# Mutating a minibinder against a bacterial heme-binding protein

The target is a bacterial heme-binding protein: MATTPTVSPASLSLSAATRIATLAVNNCAQLGYHVSVTVVDRSGVTLAVARSESAGPHTLGASLGKAFTSASARNLTSEIARNLPGNPGLADIPGYLILAGGAPIRVNGAVVGAVGVGGAPSGMIDEKCGLDATAAVLGQ

The starting design is a 65-residue minibinder: NRPSPMEFFKKPFDFSGATLLDDTEKYQVFAKQGNIVIYSKKAKFVVLAVKDTDENKEIALELVQ

Predicted complex (target, then binder):
């Protein structure tokens, strides 16, 4: 079988990323929480960012770090955090932020991007805001 | 030469050099440095779509109502 030198993997569209970011910040706002949301493609490149006027200064960077981590590890950052004691070197990867609130975005079984949310009282709330937004946009 | 989206979100939100595209009771829409920026007056948040396309503008406007 011939080997080609290139691949064209599916990656999240800018349109879907914008919808996800907007819904995630609004989902948390409806719960009374002021967050930042970052949506990245499969390569960890930022496609869309949403930020509440009242989101704390740390939330912008946290949303990016959680999205980047989730895209890279292809898993919920809450699950990565649970497994950290068995693999502590993960915390040293540049750009990783191993805190709950990051979730991969999957289409047809493939991770095409990730969403990261920062600013809710717990990272599990952050995660739910992002997961619910992703499910709504993708019809899942 | 796209500046980092994170630079735009430093407070206060910096709309200098932005082109106002729409201004309604509920939202303002700007084009800035190749991005679409939507401010939701109703819910007090800002959305930045990293690429300035008519499709992304319309989608973001529908969602910030």
């Amino acid at each position: 079988m011939a080997t080609t030198p290139t691949v064209s993997p599916a990656s999240l569209s800018l349109s879907a990323a914008t919808r996800i970011a907007t819904l995630a910040v609004n989902n948390c706002a409806q719960l009374g929480y002021h967050v930042s949301v970052t949506v990245v493609d499969r390569s960890g490149v930022t496609l869309a960012v949403a930020r509440s006027e009242s989101a704390g200064p740390h939330t912008l960077g946290a949303s990016l770090g959680k999205a980047f981590t989730s895209a890279s590890a292809r898993n919920l950052t809450s699950e990565i955090a649970r497994n950290l004691p068995g693999n502590p070197g993960l915390a040293d990867i540049p750009g990783y932020l191993i805190l709950a609130g990051g979730a991969p975005i999957r289409v047809n079984g493939a991770v095409v991007g990730a969403v990261g949310v920062g600013g809710a009282p717990s990272g599990m709330i952050d995660e739910k805001c992002g997961l619910d937004a992703t499910a709504a946009v993708l019809g899942q | 030469n796209r500046p980092s989206p994170m630079e735009f979100f430093k407070k206060p939100f910096d709309f200098s050099g932005a082109t106002l595209l729409d201004d309604t009771e509920k939202y303002q829409v700007f084009a800035k440095q190749g991005n679409i920026v939507i401010y939701s007056k109703k819910a007090k948040f800002v959305v930045l779509a990293v690429k300035d396309t008519d499709e992304n503008k319309e989608i973001a406007l529908e969602l910030v109502q």

The target site combines strand residues (T38 and L47 through R51), helix residues (L14, S15, T18, T22, L60 and L64) and loop residues (T46 and E53). All structures and outcomes here are computed, and none has been checked by experiment.

Each binder mutant is compared with the baseline, the best design so far. The first baseline is the starting design, which cannot be placed reliably on the target.

## M6I

What does a branched side chain do in binder helix 1?

Prediction: M6I scores level with the baseline and is set aside. Neither design docks convincingly, so there are no contacts to compare.

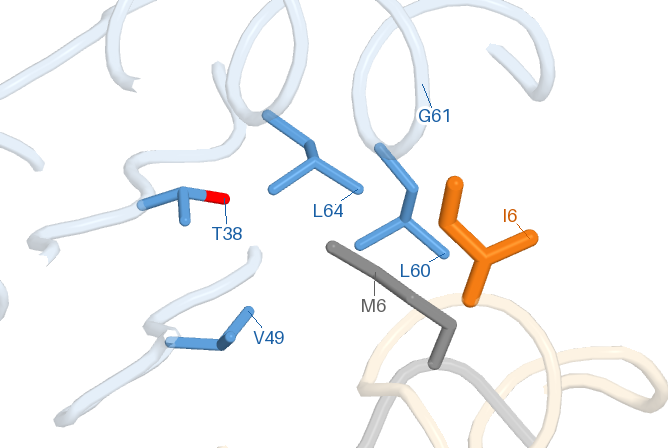
M6I (old side chain gray, new orange) with target V49, L60 and L64 (blue). Here and below, any dashes link polar atoms that lie close in one sampled model; a bond that most other predictions lack is treated as absent in the text.

## I59A + L63F

What if helix 2 loses bulk at one position and gains a ring at another?

Prediction: I59A + L63F is predicted to bind better and becomes the baseline. A defined pose emerges, with binder A59 against target S15, T18 and R19. Binder F63 contacts target R19, T22, L23 and V137 and has a backbone hydrogen bond with N26. The small residue may let the helix approach while the ring covers nonpolar surface, though either could be responsible.

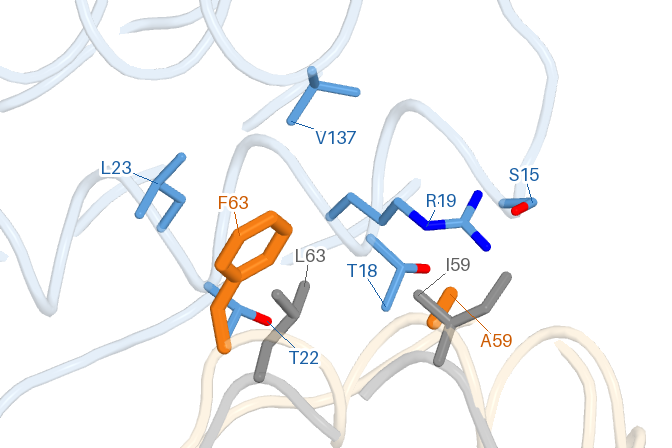
I59A + L63F with target S15, T18, R19, T22, L23 and V137.

## A49Y + F63L

How about adding a ring to strand 4 while restoring leucine 63?

Prediction: A49Y + F63L scores far below the baseline. The pose becomes uncertain. Tyrosine may not fit where binder A49 meets target T18, and losing the F63 ring may also matter.

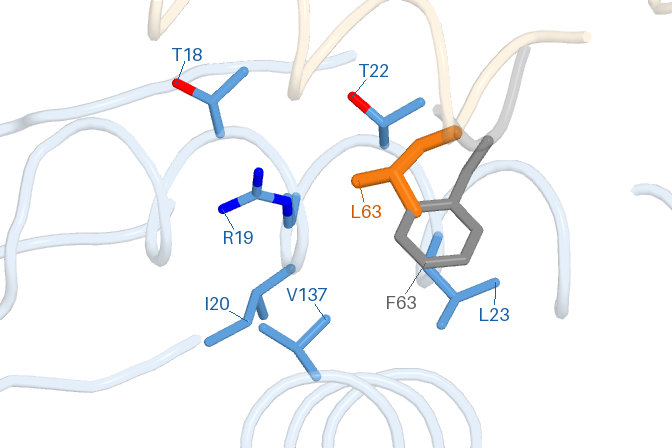
F63L overlaid on the earlier pose, with target R19, T22, L23 and V137.

## F45E + E55D

What happens when a strand 4 ring becomes an acid and a helix 2 acid shortens?

Prediction: F45E + E55D is predicted to stabilize the complex and is carried forward. Binder F45 lies against target T22, V25 and N26, whereas E45, in a shifted pose, forms a salt bridge with target R51. Binder D55 only grazes target S15, where E55 sits closer.

Elsewhere, binder M6 reaches target V49 and binder S40 hydrogen-bonds to target E53. Binder F13 leaves target R51 and E53, and binder F9 loses its hydrogen bond with that arginine. The charge pair plausibly drives the gain, but it is not tested alone.

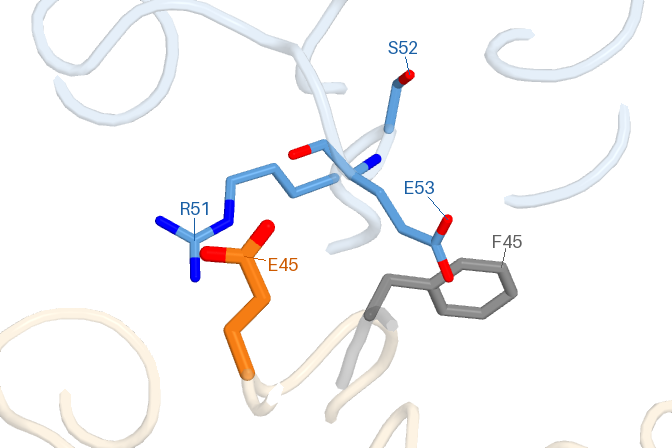
F45E with target R51, S52 and E53, the old binder overlaid on the new pose.

## A49V

How does valine compare with alanine in strand 4?

Prediction: A49V is predicted to bind worse. Its backbone hydrogen bond with target V49 persists, and binder P5 gains contact with the same residue, so the contacts leave the loss unexplained.

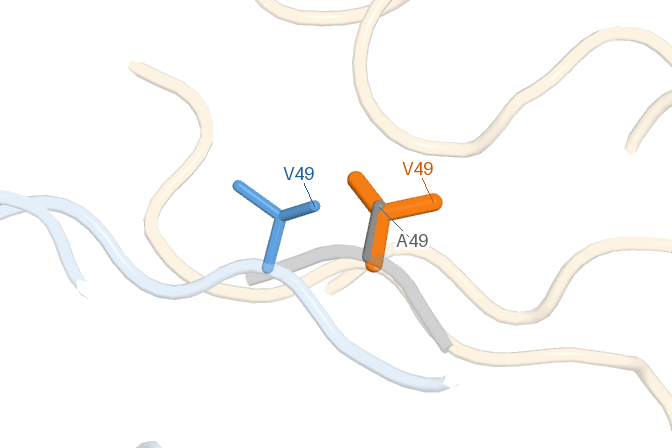
Binder A49V opposite target V49.

## P5M + V47E

What comes of replacing a helix 1 proline and adding charge to strand 4?

Prediction: P5M + V47E is predicted to destabilize the complex greatly. In the baseline, binder P5 rests on target T46 and binder V47 pairs backbones with target R51. The mutant has no dependable pose, perhaps because glutamate favors strands less than valine does.

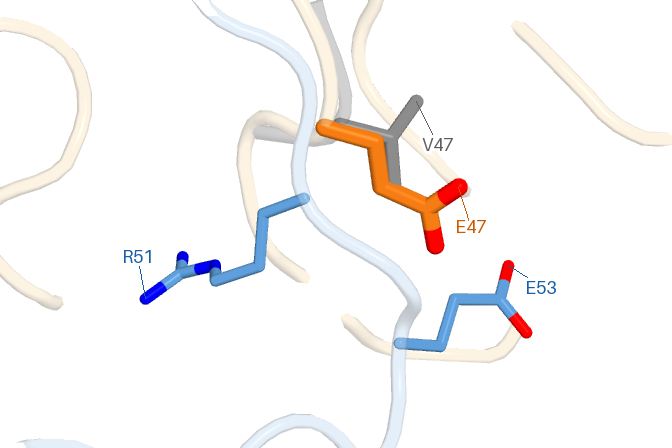
V47E overlaid on the earlier pose, with target R51 and E53.

## E45V + L48I

What do two beta-branched residues do in strand 4?

Prediction: E45V + L48I scores below the baseline. Binder residue 45 trades its salt bridge for contact with target V25. Binder residue 48 gives up packing against target T22 and A50 and pairs backbones with target V49. As the pose moves, binder Y39 and K44 replace S40 at target E53, apparently without making up the loss.

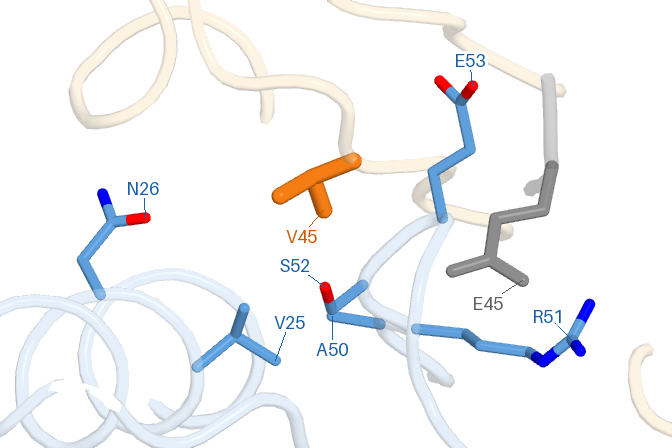
E45V with target V25, R51 and E53, the old binder overlaid on the new pose.

## F9M + V46Y

What if helix 1 loses a ring and strand 4 gains one?

Prediction: F9M + V46Y is predicted to bind far worse. It no longer docks reliably. Methionine may fill the space by target V49, R51 and L60 less well than binder F9, or tyrosine may disturb binder V46's backbone hydrogen bond to target R51.

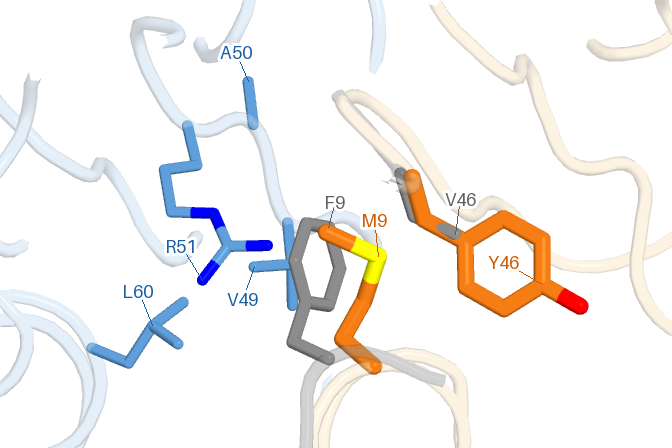
F9M + V46Y overlaid on the earlier pose, with target V49, R51 and L60.

## K51I

How does a nonpolar residue fare in place of this strand 4 lysine?

Prediction: K51I scores far above the baseline and replaces it. The lysine touches only target L14, while isoleucine reaches both L14 and L47. These leucines probably prefer a compact, uncharged partner, and the gain comes despite binder V46 losing its hydrogen bond to target R51.

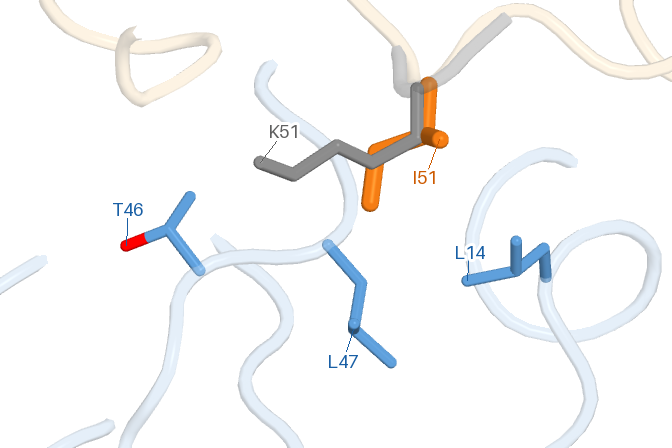
K51I with target L14, T46 and L47.

## L48M + I51F

What about other hydrophobic shapes along strand 4?

Prediction: Much worse binding is predicted for L48M + I51F. Binder M48 keeps target T22 but swaps A50 for T18, while binder F51 still meets target L14 and L47. Helix 2 even gains contacts, suggesting that fit matters more than added touching.

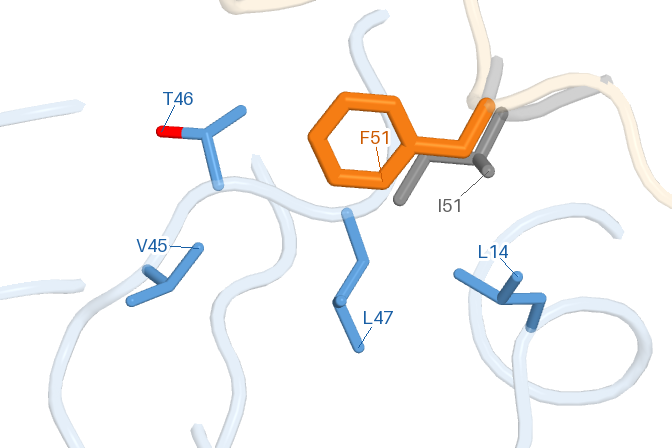
I51F with target L14, V45, T46 and L47.

## S40N

Does it matter which polar residue sits here in strand 3?

Prediction: S40N is predicted to destabilize the complex. Both serine and asparagine touch and hydrogen-bond to target E53, so the contacts offer no clear reason.

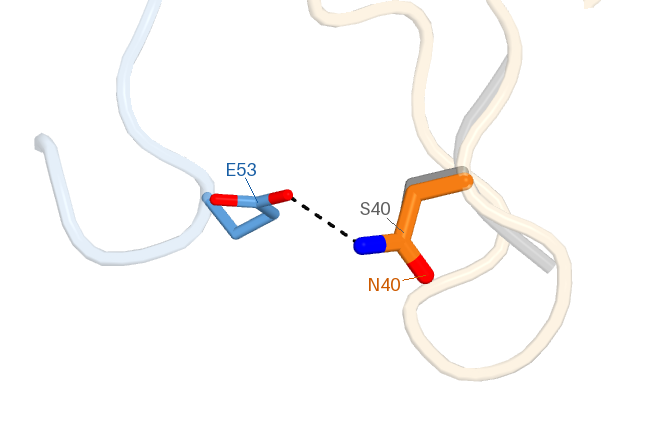
S40N with target E53.

## M6I + A49V

How do two earlier mutations behave together on this baseline?

Prediction: M6I + A49V scores far below it. Binder I6 keeps target L60 and L64 but loses V49, possibly for lack of methionine's reach. Binder residue 49 retains its backbone pairing, although A49V's earlier result suggests it shares the blame.

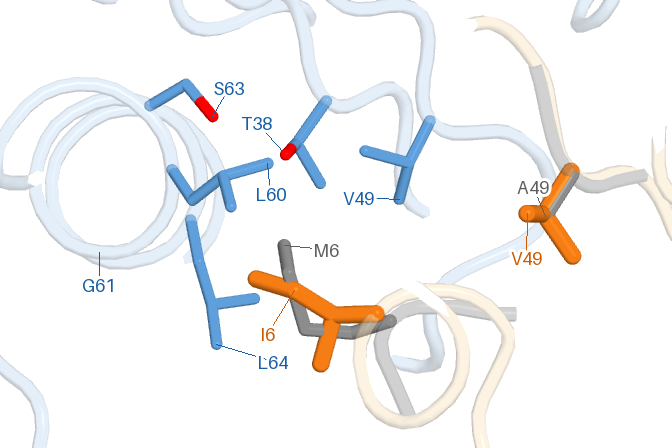
M6I + A49V with target V49, L60 and L64.

## L48F

What does a ring do at binder position 48?

Prediction: L48F is predicted to bind far worse. The ring keeps target A50 but moves from T22 to T18, and binder V50 and N56 lose their contacts with that threonine, which suggests crowding. New contacts, including a salt bridge from binder E62 to target R19, do not compensate.

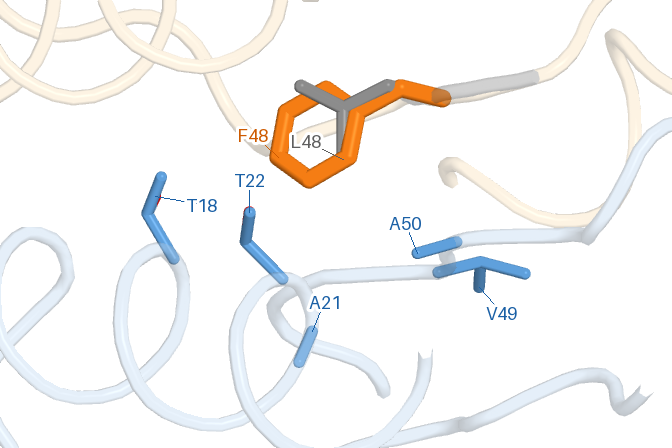
L48F with target T18, T22 and A50.

## M6G + F9L

What if two helix 1 side chains shrink?

Prediction: A large destabilization is predicted for M6G + F9L. Binder L9 keeps phenylalanine's partners, but G6 loses target L60 and L64 and merely brushes T46 and V49. The missing methionine packing is a likely cause, and glycine may also loosen the helix.

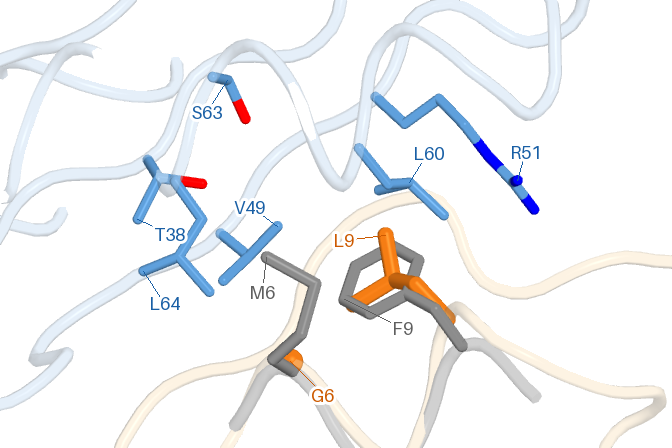
M6G + F9L with target V49, R51, L60 and L64.

## P5Q + S40Y

How do larger polar residues fare at these two positions?

Prediction: P5Q + S40Y scores far below the baseline. No trustworthy pose remains. Tyrosine may be too bulky beside target E53, or glutamine may be a poor substitute for proline against target T46.

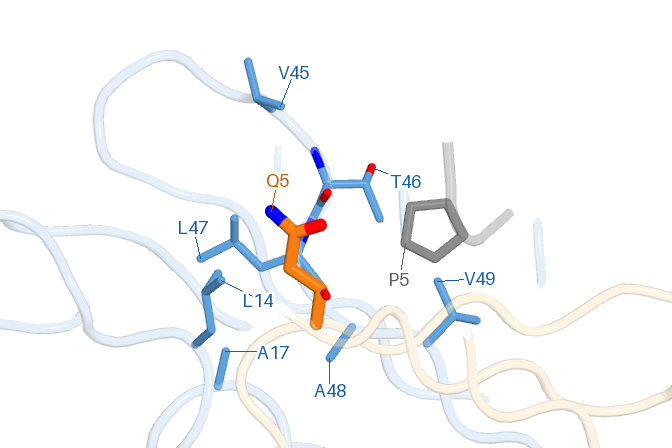
P5Q overlaid on the earlier pose, with target T46, L47 and V49.

## E45S + A49L

What follows from removing a charge and enlarging an alanine in strand 4?

Prediction: E45S + A49L is predicted to bind much worse. Its placement is uncertain. Serine cannot form the salt bridge with target R51, and leucine may crowd the paired strands.

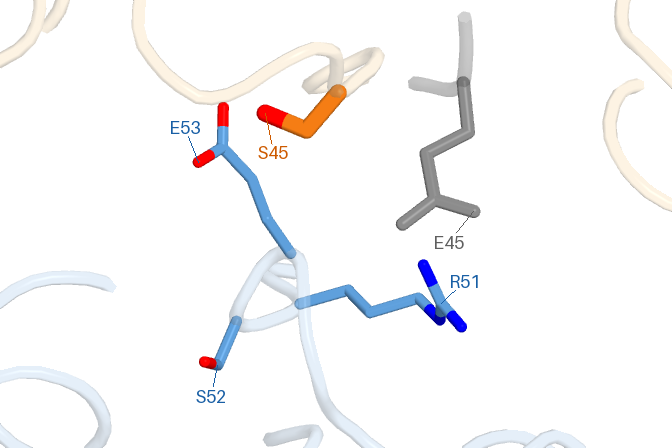
E45S overlaid on the earlier pose, with target R51, S52 and E53.

## P5I

What does isoleucine do in place of the helix 1 proline?

Prediction: P5I scores below the baseline. Binder I5 keeps target T46 and adds L47 and V49. However, binder L48, I51 and T53 lose target T22, L47 and L14, respectively, so the new side chain may compete with strand 4 for space.

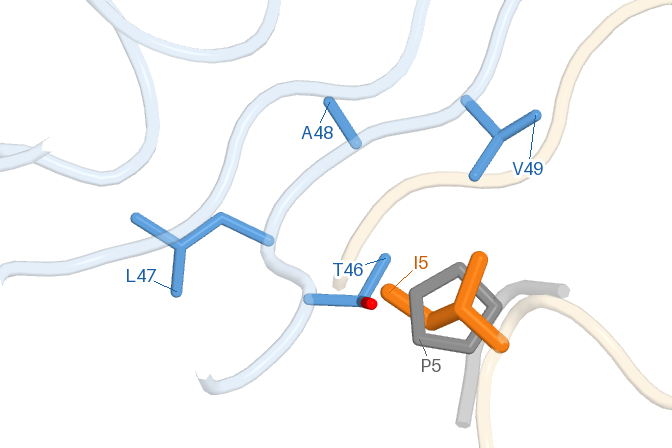
P5I with target T46, L47, A48 and V49.

## The resulting design

The best design carries F45E + K51I + E55D + I59A + L63F: NRPSPMEFFKKPFDFSGATLLDDTEKYQVFAKQGNIVIYSKKAKEVVLAVIDTDDNKEAALEFVQ

It is predicted to bind far better than the start, with a confidently modelled interface.

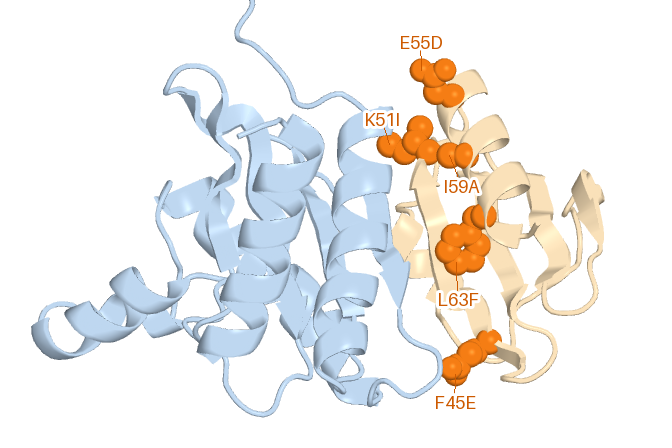
The final complex, with the target pale blue, the binder pale orange and mutated side chains as orange spheres.

## What this target wants

The predictions favor a paired strand, with the backbones of binder V47 and A49 bonded to target R51 and V49. Aliphatic side chains flank it: binder L48 on target T22 and A50, binder V50 on target T18 and A48, and binder I51, the one gain isolated to a single mutation, on target L14 and L47.

In helix 1, they favor proline 5 by target T46, with methionine 6 and phenylalanine 9 covering the patch around target V49 and L60. The preferred polar partners are glutamate 45 for target R51 and serine 40 for target E53, while binder N56 hydrogen-bonds to target T18. Binder A59 and F63 accompany the first defined pose but make no contacts in the final one.

The predictions argue against enlarging binder positions 5, 40 or 49, putting a ring at 48 or restoring lysine at 51. Paired mutations also caution against a ring at 51, trimming 6 and 9, or removing the charge at 45.